This site asks an antibody to handle two kinds of chemistry at once: exposed aromatic and aliphatic side chains, and a crowd of glutamates and aspartates around them. Covering the first without stranding the charges of the second is the problem. The target is a DUF2007 domain-containing protein from Flavobacteriales, and the binder is an antibody Fv.

Target sequence: MSELVILLQSSYLYEIEIAKSKLASRDIPSYVKNEFVNNVAVFPMSQNYVLVVSENDLEEAKKILEEDDSVDESEML

Starting Fv: VH: QVQLLQSGAELVRPGASVTLSCKASGYTFAKYAIHWVKQTPVRGLDWIGAFLALEGNSASNQKVKGRAILTADKSSSTAYMELRSLTSEDSAVYYCTRPVNIFSIGVWGTGTTVTVSS VL: DVLMTQTPLSLPVSLGGQASISCRSSQSLVQKTLNPPLEWYLQKPGQSPKLLIYKVSNRFSGVPDRFSGSGSGTDFTLKISRVETEDLGVYYCFQGLHPPRTFGGGTKLEIK

Computed backbone of the complex, before any changes:
Amino acid sequence: MSELVILLQSSYLYEIEIAKSKLASRDIPSYVKNEFVNNVAVFPMSQNYVLVVSENDLEEAKKILEEDDSVDESEML
Amino acid sequence: QVQLLQSGAELVRPGASVTLSCKASGYTFAKYAIHWVKQTPVRGLDWIGAFLALEGNSASNQKVKGRAILTADKSSSTAYMELRSLTSEDSAVYYCTRPVNIFSIGVWGTGTTVTVSS
Amino acid sequence: DVLMTQTPLSLPVSLGGQASISCRSSQSLVQKTLNPPLEWYLQKPGQSPKLLIYKVSNRFSGVPDRFSGSGSGTDFTLKISRVETEDLGVYYCFQGLHPPRTFGGGTKLEIK
Repeated sequence: MSELVILLQSSYLYEIEIAKSKLASRDIPSYVKNEFVNNVAVFPMSQNYVLVVSENDLEEAKKILEEDDSVDESEML
Repeated sequence: QVQLLQSGAELVRPGASVTLSCKASGYTFAKYAIHWVKQTPVRGLDWIGAFLALEGNSASNQKVKGRAILTADKSSSTAYMELRSLTSEDSAVYYCTRPVNIFSIGVWGTGTTVTVSS
Repeated sequence: DVLMTQTPLSLPVSLGGQASISCRSSQSLVQKTLNPPLEWYLQKPGQSPKLLIYKVSNRFSGVPDRFSGSGSGTDFTLKISRVETEDLGVYYCFQGLHPPRTFGGGTKLEIK
């Protein structure tokens, strides 16, 4: 059983959403920690969001998040 | 190629509002955030905020809380920033940007000069 | 807010010479898993800023190898070898780790 490890921590939910979408498109599962607690917050901008992945996926996930996005993949079709 | 074409110069009165536009091309608009950055000679570059059209989420600098409203129209690939309750300190060049990774500012638009008449 | 302090404010250089610009952050930009989101931009006269370096040391597409970035923690440097007239303008550093995102105050590169 692989442990979940922190990949990304951010005060901005949109960054977590982008990261999760990029990982999902490459078939890497990821999870937002404290999502239930965040849903009850009055001021989400003061929240810290944590995105976790399996320790087995960490190195690949890191590479995916740090890829240069200057060229949209849709342009390659 | 990513291109961000911004609306033309604005001359506005104190207390009024203005809406700036940023037309994006060359990429899948909804997948990337659009950031807004203010430039003045005195203060240099100030980050205003970001909007992600895919999820409809925004973040903004607390210094502009409630005055800067960020939106987008996915069908026209256009991002908008509405600035409310303008003062002379809002006279600046405003840029939209599209990141090259999650944390970046990235590629900059053409800029829109806003002049708030005194 | 994280203060990004650039030195010098103005940097006169000879054509073909070298330039070195410092950027210091008031808080560490170290992340556990990802590279520091420290970037360098050039704004040439009359133009929008252009990305030169991201993730401390990675050159953006089309940026000549005479531009190099380095540093860690709170201390970062942009170096320009063999300065050309196309390099003139104002250089800004940027940090994307700590809310809100902040820029340095700029360094104007000019020919002696």

All structures and effects on binding here come from a computational model, and none is measured. Numbering is sequential along each chain, not a standard antibody scheme. Binder residues carry VH or VL, and unprefixed residues belong to the target.

In the starting model, VH CDR-H1 and CDR-H2 surround Tyr14, and CDR-H3 reaches Glu15 and Asp69. VL CDR-L3 sits by Tyr12, while CDR-L1 and CDR-L2 meet Glu66. Each variant is built on the baseline, the best design so far.

## Variant 1: CDR-H1 and CDR-H3

The VH Y32R + VH A33R + VH F103H variant is predicted to lose a great deal of affinity. In the baseline, VH Tyr32 rests on Asp69, VH Ala33 on Tyr14, and VH Phe103 on Leu8 and Glu15. The variant has no reliable placement, so its contacts can't be read. Arginine may crowd Tyr14, and histidine is a more polar partner for Leu8.

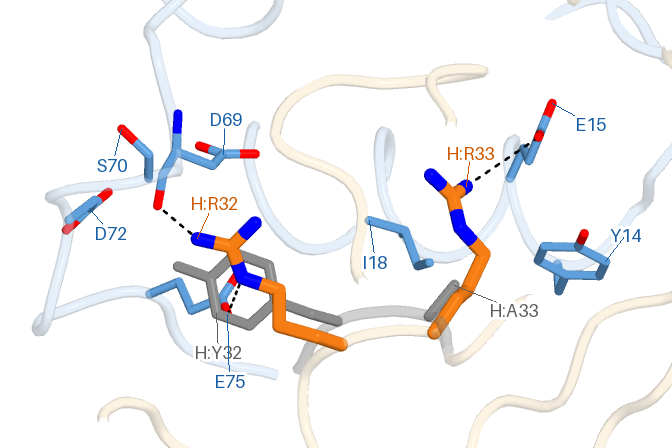
VH Y32R and VH A33R near Tyr14, Glu15 and Asp69, with old side chains gray, new ones orange and target residues blue. Only one of the repeated predictions is pictured each time, with dashes for its possible hydrogen bonds; the description keeps to bonds found in a majority of the models.

## Variant 2: CDR-H1, CDR-H2 and CDR-L1

Under VH Y32K + VH A59F + VL L34D, interaction with the target is expected to be disfavoured. VH Lys32 adds a salt bridge to Asp69, but VH Phe59 loses the alanine's contact with Tyr12. VL Asp34 swaps packing against Lys62 and Glu66 for a negative charge beside Glu66. The Fv shifts, and repulsion and lost packing plausibly outweigh the new charge pairing.

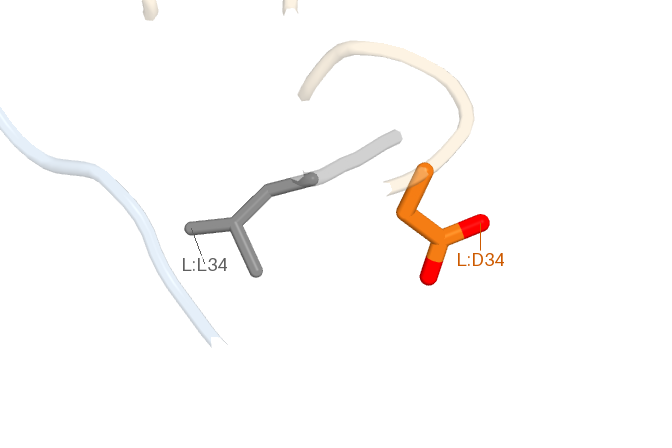
VL L34D, with the old binder laid onto the new pose and no target residue close enough to draw.

## Variant 3: CDR-H2 and CDR-L3

According to the prediction, VH L52F + VL P99L binds far worse than the baseline. VH Leu52 normally lies against Tyr14 and Ile18, and VL Pro99 against Ser11 and Tyr12. The model finds no dependable pose. Both replacements add bulk at existing contacts, and removing proline may also loosen CDR-L3.

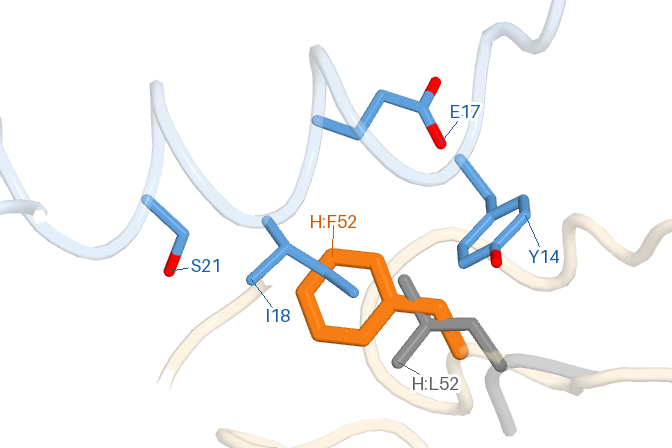
VH L52F beside Tyr14, Glu17, Ile18 and Ser21.

## Variant 4: CDR-H2, CDR-H3 and CDR-L1

The VH N57T + VH N101R + VL K32Q variant gains predicted affinity and becomes the baseline. VH Thr57 keeps asparagine's hydrogen bond to Glu17 and adds packing against Leu13, Tyr14 and Glu17, as suits a hydroxyl paired with a methyl. VH Arg101 turns a glancing contact into a salt bridge with Glu66. VL position 32 stays clear of the target. The first two look like the useful replacements, though neither is isolated and VH Ile102 loses some packing.

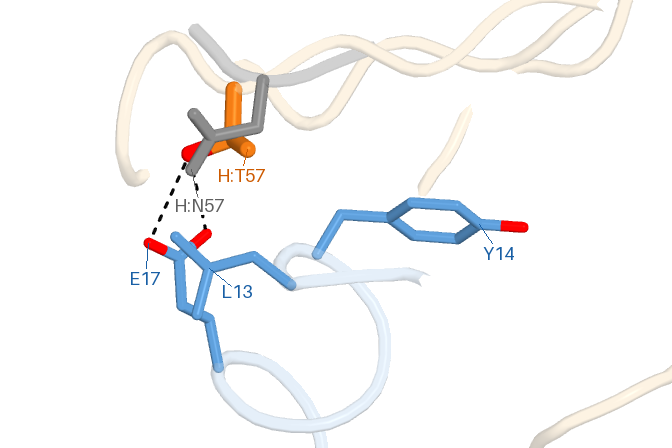
VH N57T beside Leu13, Tyr14 and Glu17.

## Variant 5: CDR-H3, CDR-L1 and CDR-L3

With VH F103H + VL N35S + VL P99L, the modelled interaction is strongly disfavoured. The replacements disturb VH Phe103 on Leu8 and Glu15, VL Asn35 on Glu66, and VL Pro99 on Tyr12, and no trustworthy pose results. VH F103H and VL P99L have each appeared in an earlier large loss, which makes both suspects.

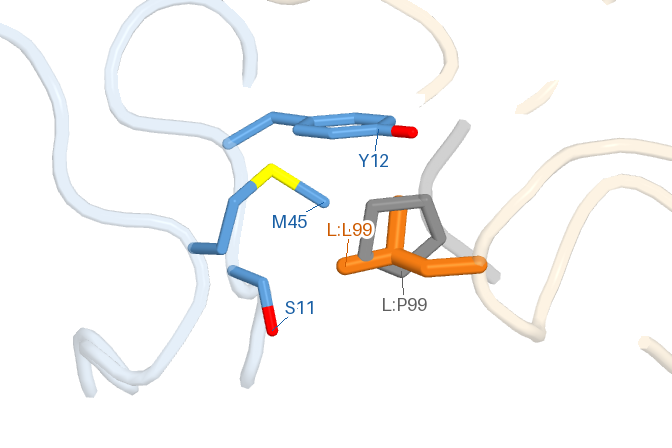
VL P99L beside Ser11, Tyr12 and Met45.

## Variant 6: CDR-H1, CDR-L2 and CDR-L3

The prediction has VH Y32W + VL F60Y + VL P100T binding about as well as the baseline, which stays. VH Trp32 contacts Glu73 instead of Asp69, and VL Thr100 only grazes Tyr12, as proline did. VL Tyr60 brings a previously idle position into a hydrogen bond with Asp69, but VH Arg98 loses its bond to that residue's backbone. The changes may simply cancel.

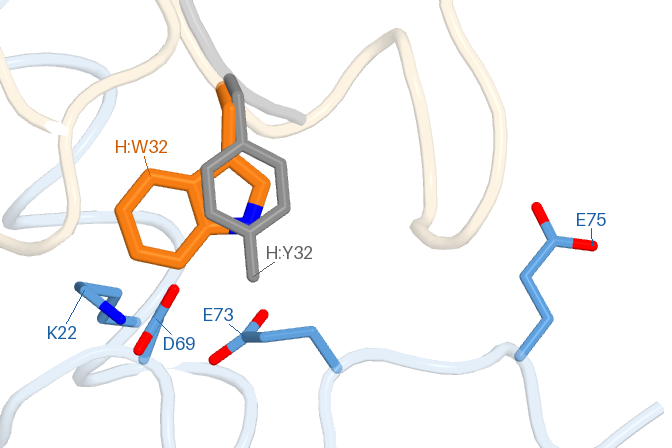
VH Y32W near Lys22, Asp69, Glu73 and Glu75.

## Variant 7: CDR-H2 and CDR-L1

The VH A50K + VL N35D variant suffers a large loss of predicted affinity. It can't be placed with confidence, so only the old contacts offer clues. VH Ala50 sits against Tyr14, where a long, charged lysine probably lacks room. VL Asn35 touches Glu66, which would be expected to repel aspartate.

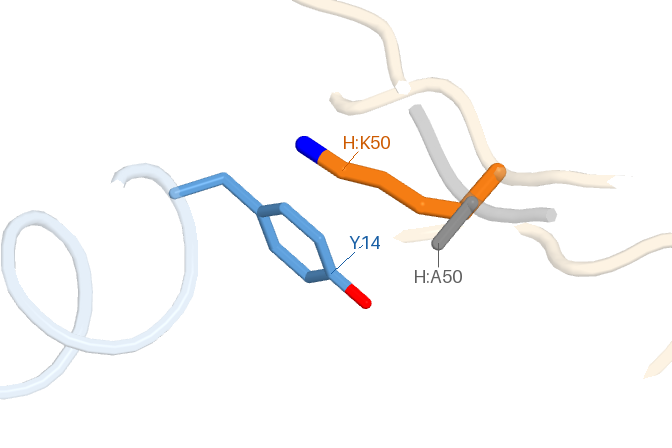
VH A50K beside Tyr14.

## Variant 8: CDR-L2 and CDR-L3

Under VL F60L + VL R101L, the computed interaction is disfavoured. VL position 60 makes little contact either way. VL Arg101, however, packs against Tyr12 and forms a salt bridge with Glu15, whereas leucine merely brushes Tyr12 and Tyr14. Losing Glu15's positive partner is the likelier cause.

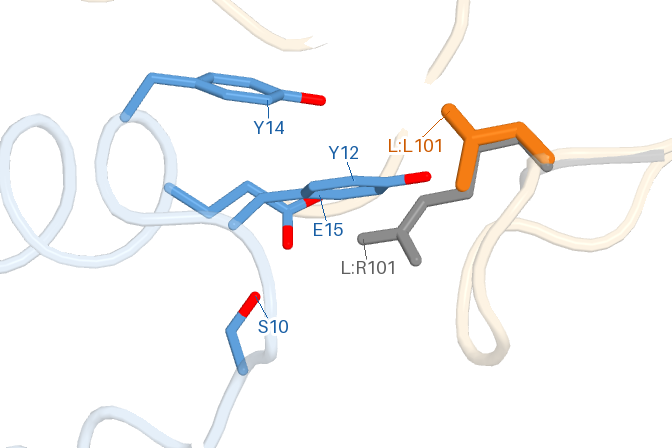
VL R101L near Ser10, Tyr12, Tyr14 and Glu15.

## Variant 9: CDR-L1 and CDR-L3

According to the prediction, VL T33S + VL R101K binds better than the baseline, and both replacements carry forward. VL Ser33 preserves threonine's hydrogen bond to the Leu7 backbone and its packing with Leu7 and Lys62. VL Lys101 keeps the Glu15 salt bridge but gives up packing with Tyr12. The direct contacts don't explain the gain. Smaller side chains may let neighbours settle, since VH Ile102 regains Ala19 and VL Leu34 reaches Leu8.

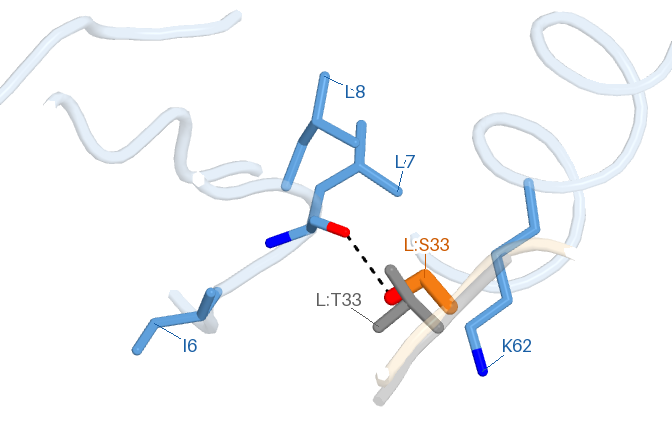
VL T33S near Ile6, Leu7, Leu8 and Lys62.

## Variant 10: CDR-H3 and CDR-L2

The VH R98G + VL K55R variant is expected to lose affinity. VH Gly98 can't supply arginine's hydrogen bond to the Ser70 backbone. VL Arg55 still bonds to the Glu66 backbone but lacks lysine's salt bridge. VH Arg101 also loses its Glu66 bridge, and VH Val100 its backbone bond to Asp69, suggesting that these polar contacts support one another.

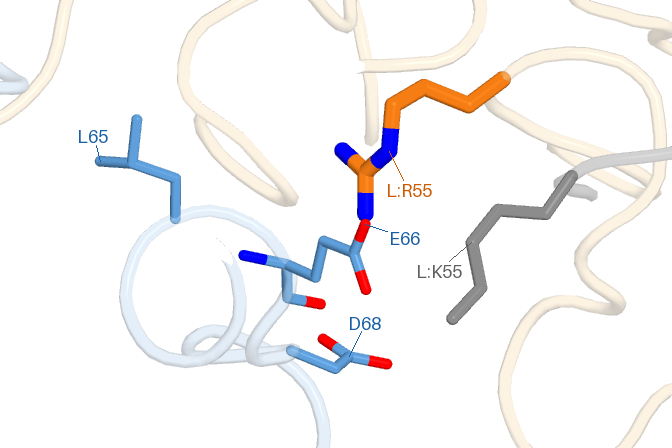
VL K55R near Leu65, Glu66 and Asp68.

## Variant 11: CDR-L1

Under VL L34M + VL P37Y, the predicted interaction is essentially unaffected, so the baseline stands. VL Met34 packs against Lys62 in place of leucine's Leu8, Leu65 and Glu66, while VL position 37 stays off the target. Hydrogen bonds come and go elsewhere. Together with the earlier aspartate, this suggests that VL position 34 needs nonpolar character more than an exact shape.

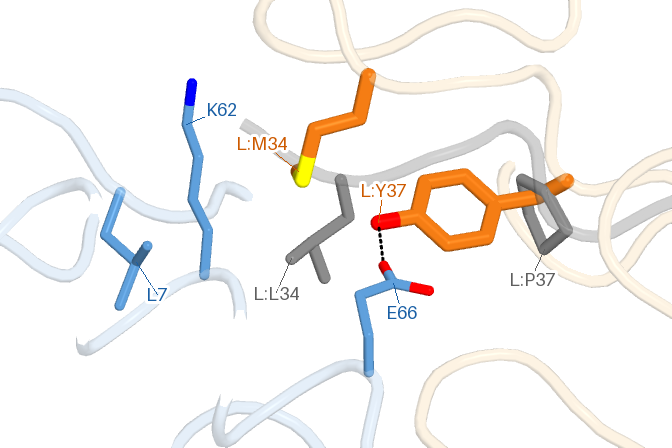
VL L34M and VL P37Y near Leu7, Lys62 and Glu66, with the old binder laid onto the new pose.

## Variant 12: CDR-H1, CDR-H2 and CDR-L1

By the prediction, VH G26L + VH L54I + VL N35V binds much like the baseline and is not kept. VH Leu26 just reaches Glu75 and Leu77, and VH Ile54 loses a faint touch on Ser21. VL Val35 drops asparagine's side-chain hydrogen bond to Glu66 but retains the backbone bond and packing. The amide looks dispensable, although a new salt bridge from VH Arg98 to Glu75 could mask a cost.

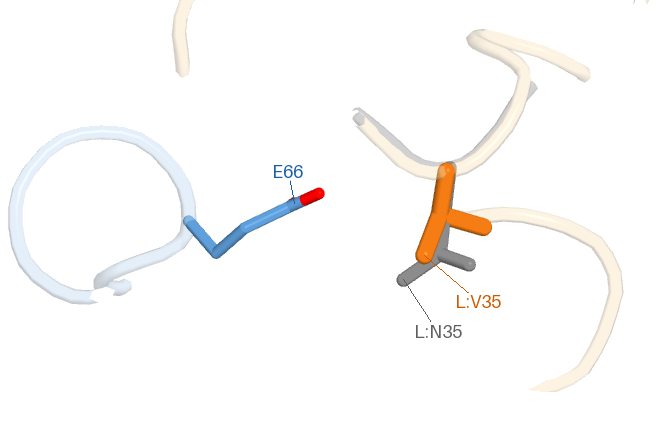
VL N35V beside Glu66.

## Variant 13: CDR-H1 and CDR-H3

The VH A33M + VH F103A variant loses much of its computed affinity. VH Met33 touches Ile18 as well as Tyr14, but VH His35, VH Ala50 and VH Leu52 all lose Tyr14, as though the longer side chain pries the pocket open. VH Ala103 hardly reaches Glu15 and abandons the phenylalanine's contact with Leu8. Either replacement could be responsible.

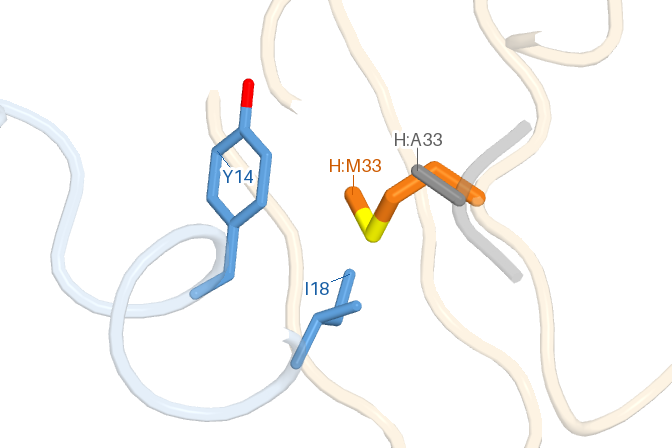
VH A33M beside Tyr14 and Ile18.

## Variant 14: CDR-H1, CDR-H2 and CDR-L1

With VH H35F + VH L52D + VL N35G, interaction is predicted to be disfavoured. VH Phe35 contacts Tyr14 as histidine did. VH Asp52 still touches Tyr14 and Ile18 but puts negative charge near Glu17, and VH Thr57 loses its packing. VL Gly35 keeps only the backbone bond to Glu66. Repulsion and thinner packing are both plausible costs.

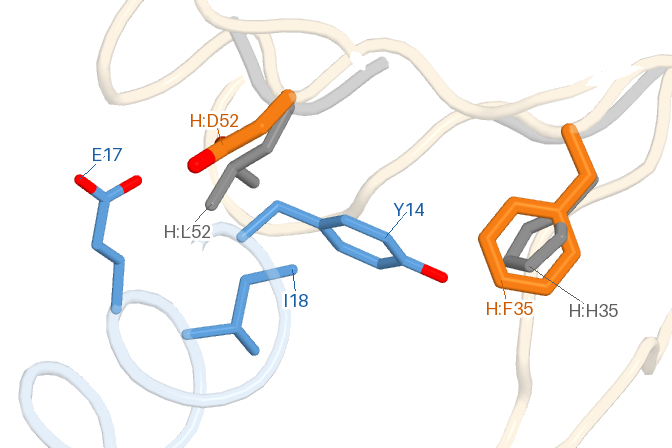
VH L52D and VH H35F near Tyr14, Glu17 and Ile18.

## Variant 15: CDR-H3 and CDR-L2

According to the prediction, VH P99N + VH I105L + VL F60R binds better than the baseline and replaces it. VL Arg60 trades phenylalanine's contact with Val71 for a salt bridge to Asp68 and a hydrogen bond to Ser70. VH Asn99, like proline, only skims the target, and VH position 105 stays away. VH Arg98 gains a bridge to Asp69, while VH Arg101 loses its bridge to Glu66. The new arginine is the obvious candidate, but removing proline may also reshape CDR-H3.

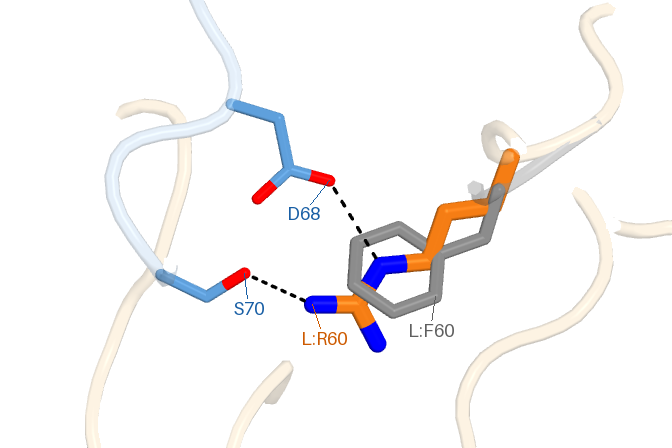
VL F60R beside Asp68 and Ser70, with the old binder laid onto the new pose.

## What the target wants

The best design carries VH N57T + VH P99N + VH N101R + VH I105L + VL K32Q + VL T33S + VL F60R + VL R101K. It has a confidently modelled interface and is predicted to bind far better than the start.

Final Fv: VH: QVQLLQSGAELVRPGASVTLSCKASGYTFAKYAIHWVKQTPVRGLDWIGAFLALEGTSASNQKVKGRAILTADKSSSTAYMELRSLTSEDSAVYYCTRNVRIFSLGVWGTGTTVTVSS VL: DVLMTQTPLSLPVSLGGQASISCRSSQSLVQQSLNPPLEWYLQKPGQSPKLLIYKVSNRRSGVPDRFSGSGSGTDFTLKISRVETEDLGVYYCFQGLHPPKTFGGGTKLEIK

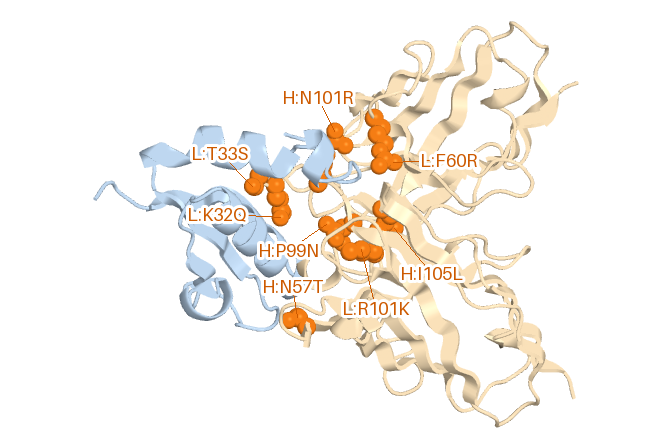
The final complex, with the target pale blue, the binder pale orange and side chains that differ from the start as orange spheres.

Every variant combines replacements, so preferences at single positions are inferences. Around Tyr14, the predictions favour a snug, uncharged pocket: alanines at VH 33, 50 and 59, with VH Leu52 and with VH Thr57 bonding to Glu17. They also favour keeping VL Pro99 by Tyr12, VH Phe103 against Glu15 and a nonpolar side chain at VL 34.

The acidic residues appear to want well-placed positive partners: VL Lys101 for Glu15, VL Lys55 for Glu66, VL Arg60 and VH Arg101 for Asp68, and VH Arg98 for Asp69. Positive charge is no general cure, since variants with it at VH 32, 33 or 50 all fare worse. The predictions argue against crowding Tyr14, removing the Glu15 salt bridge, or adding carboxylates beside Glu17 or Glu66.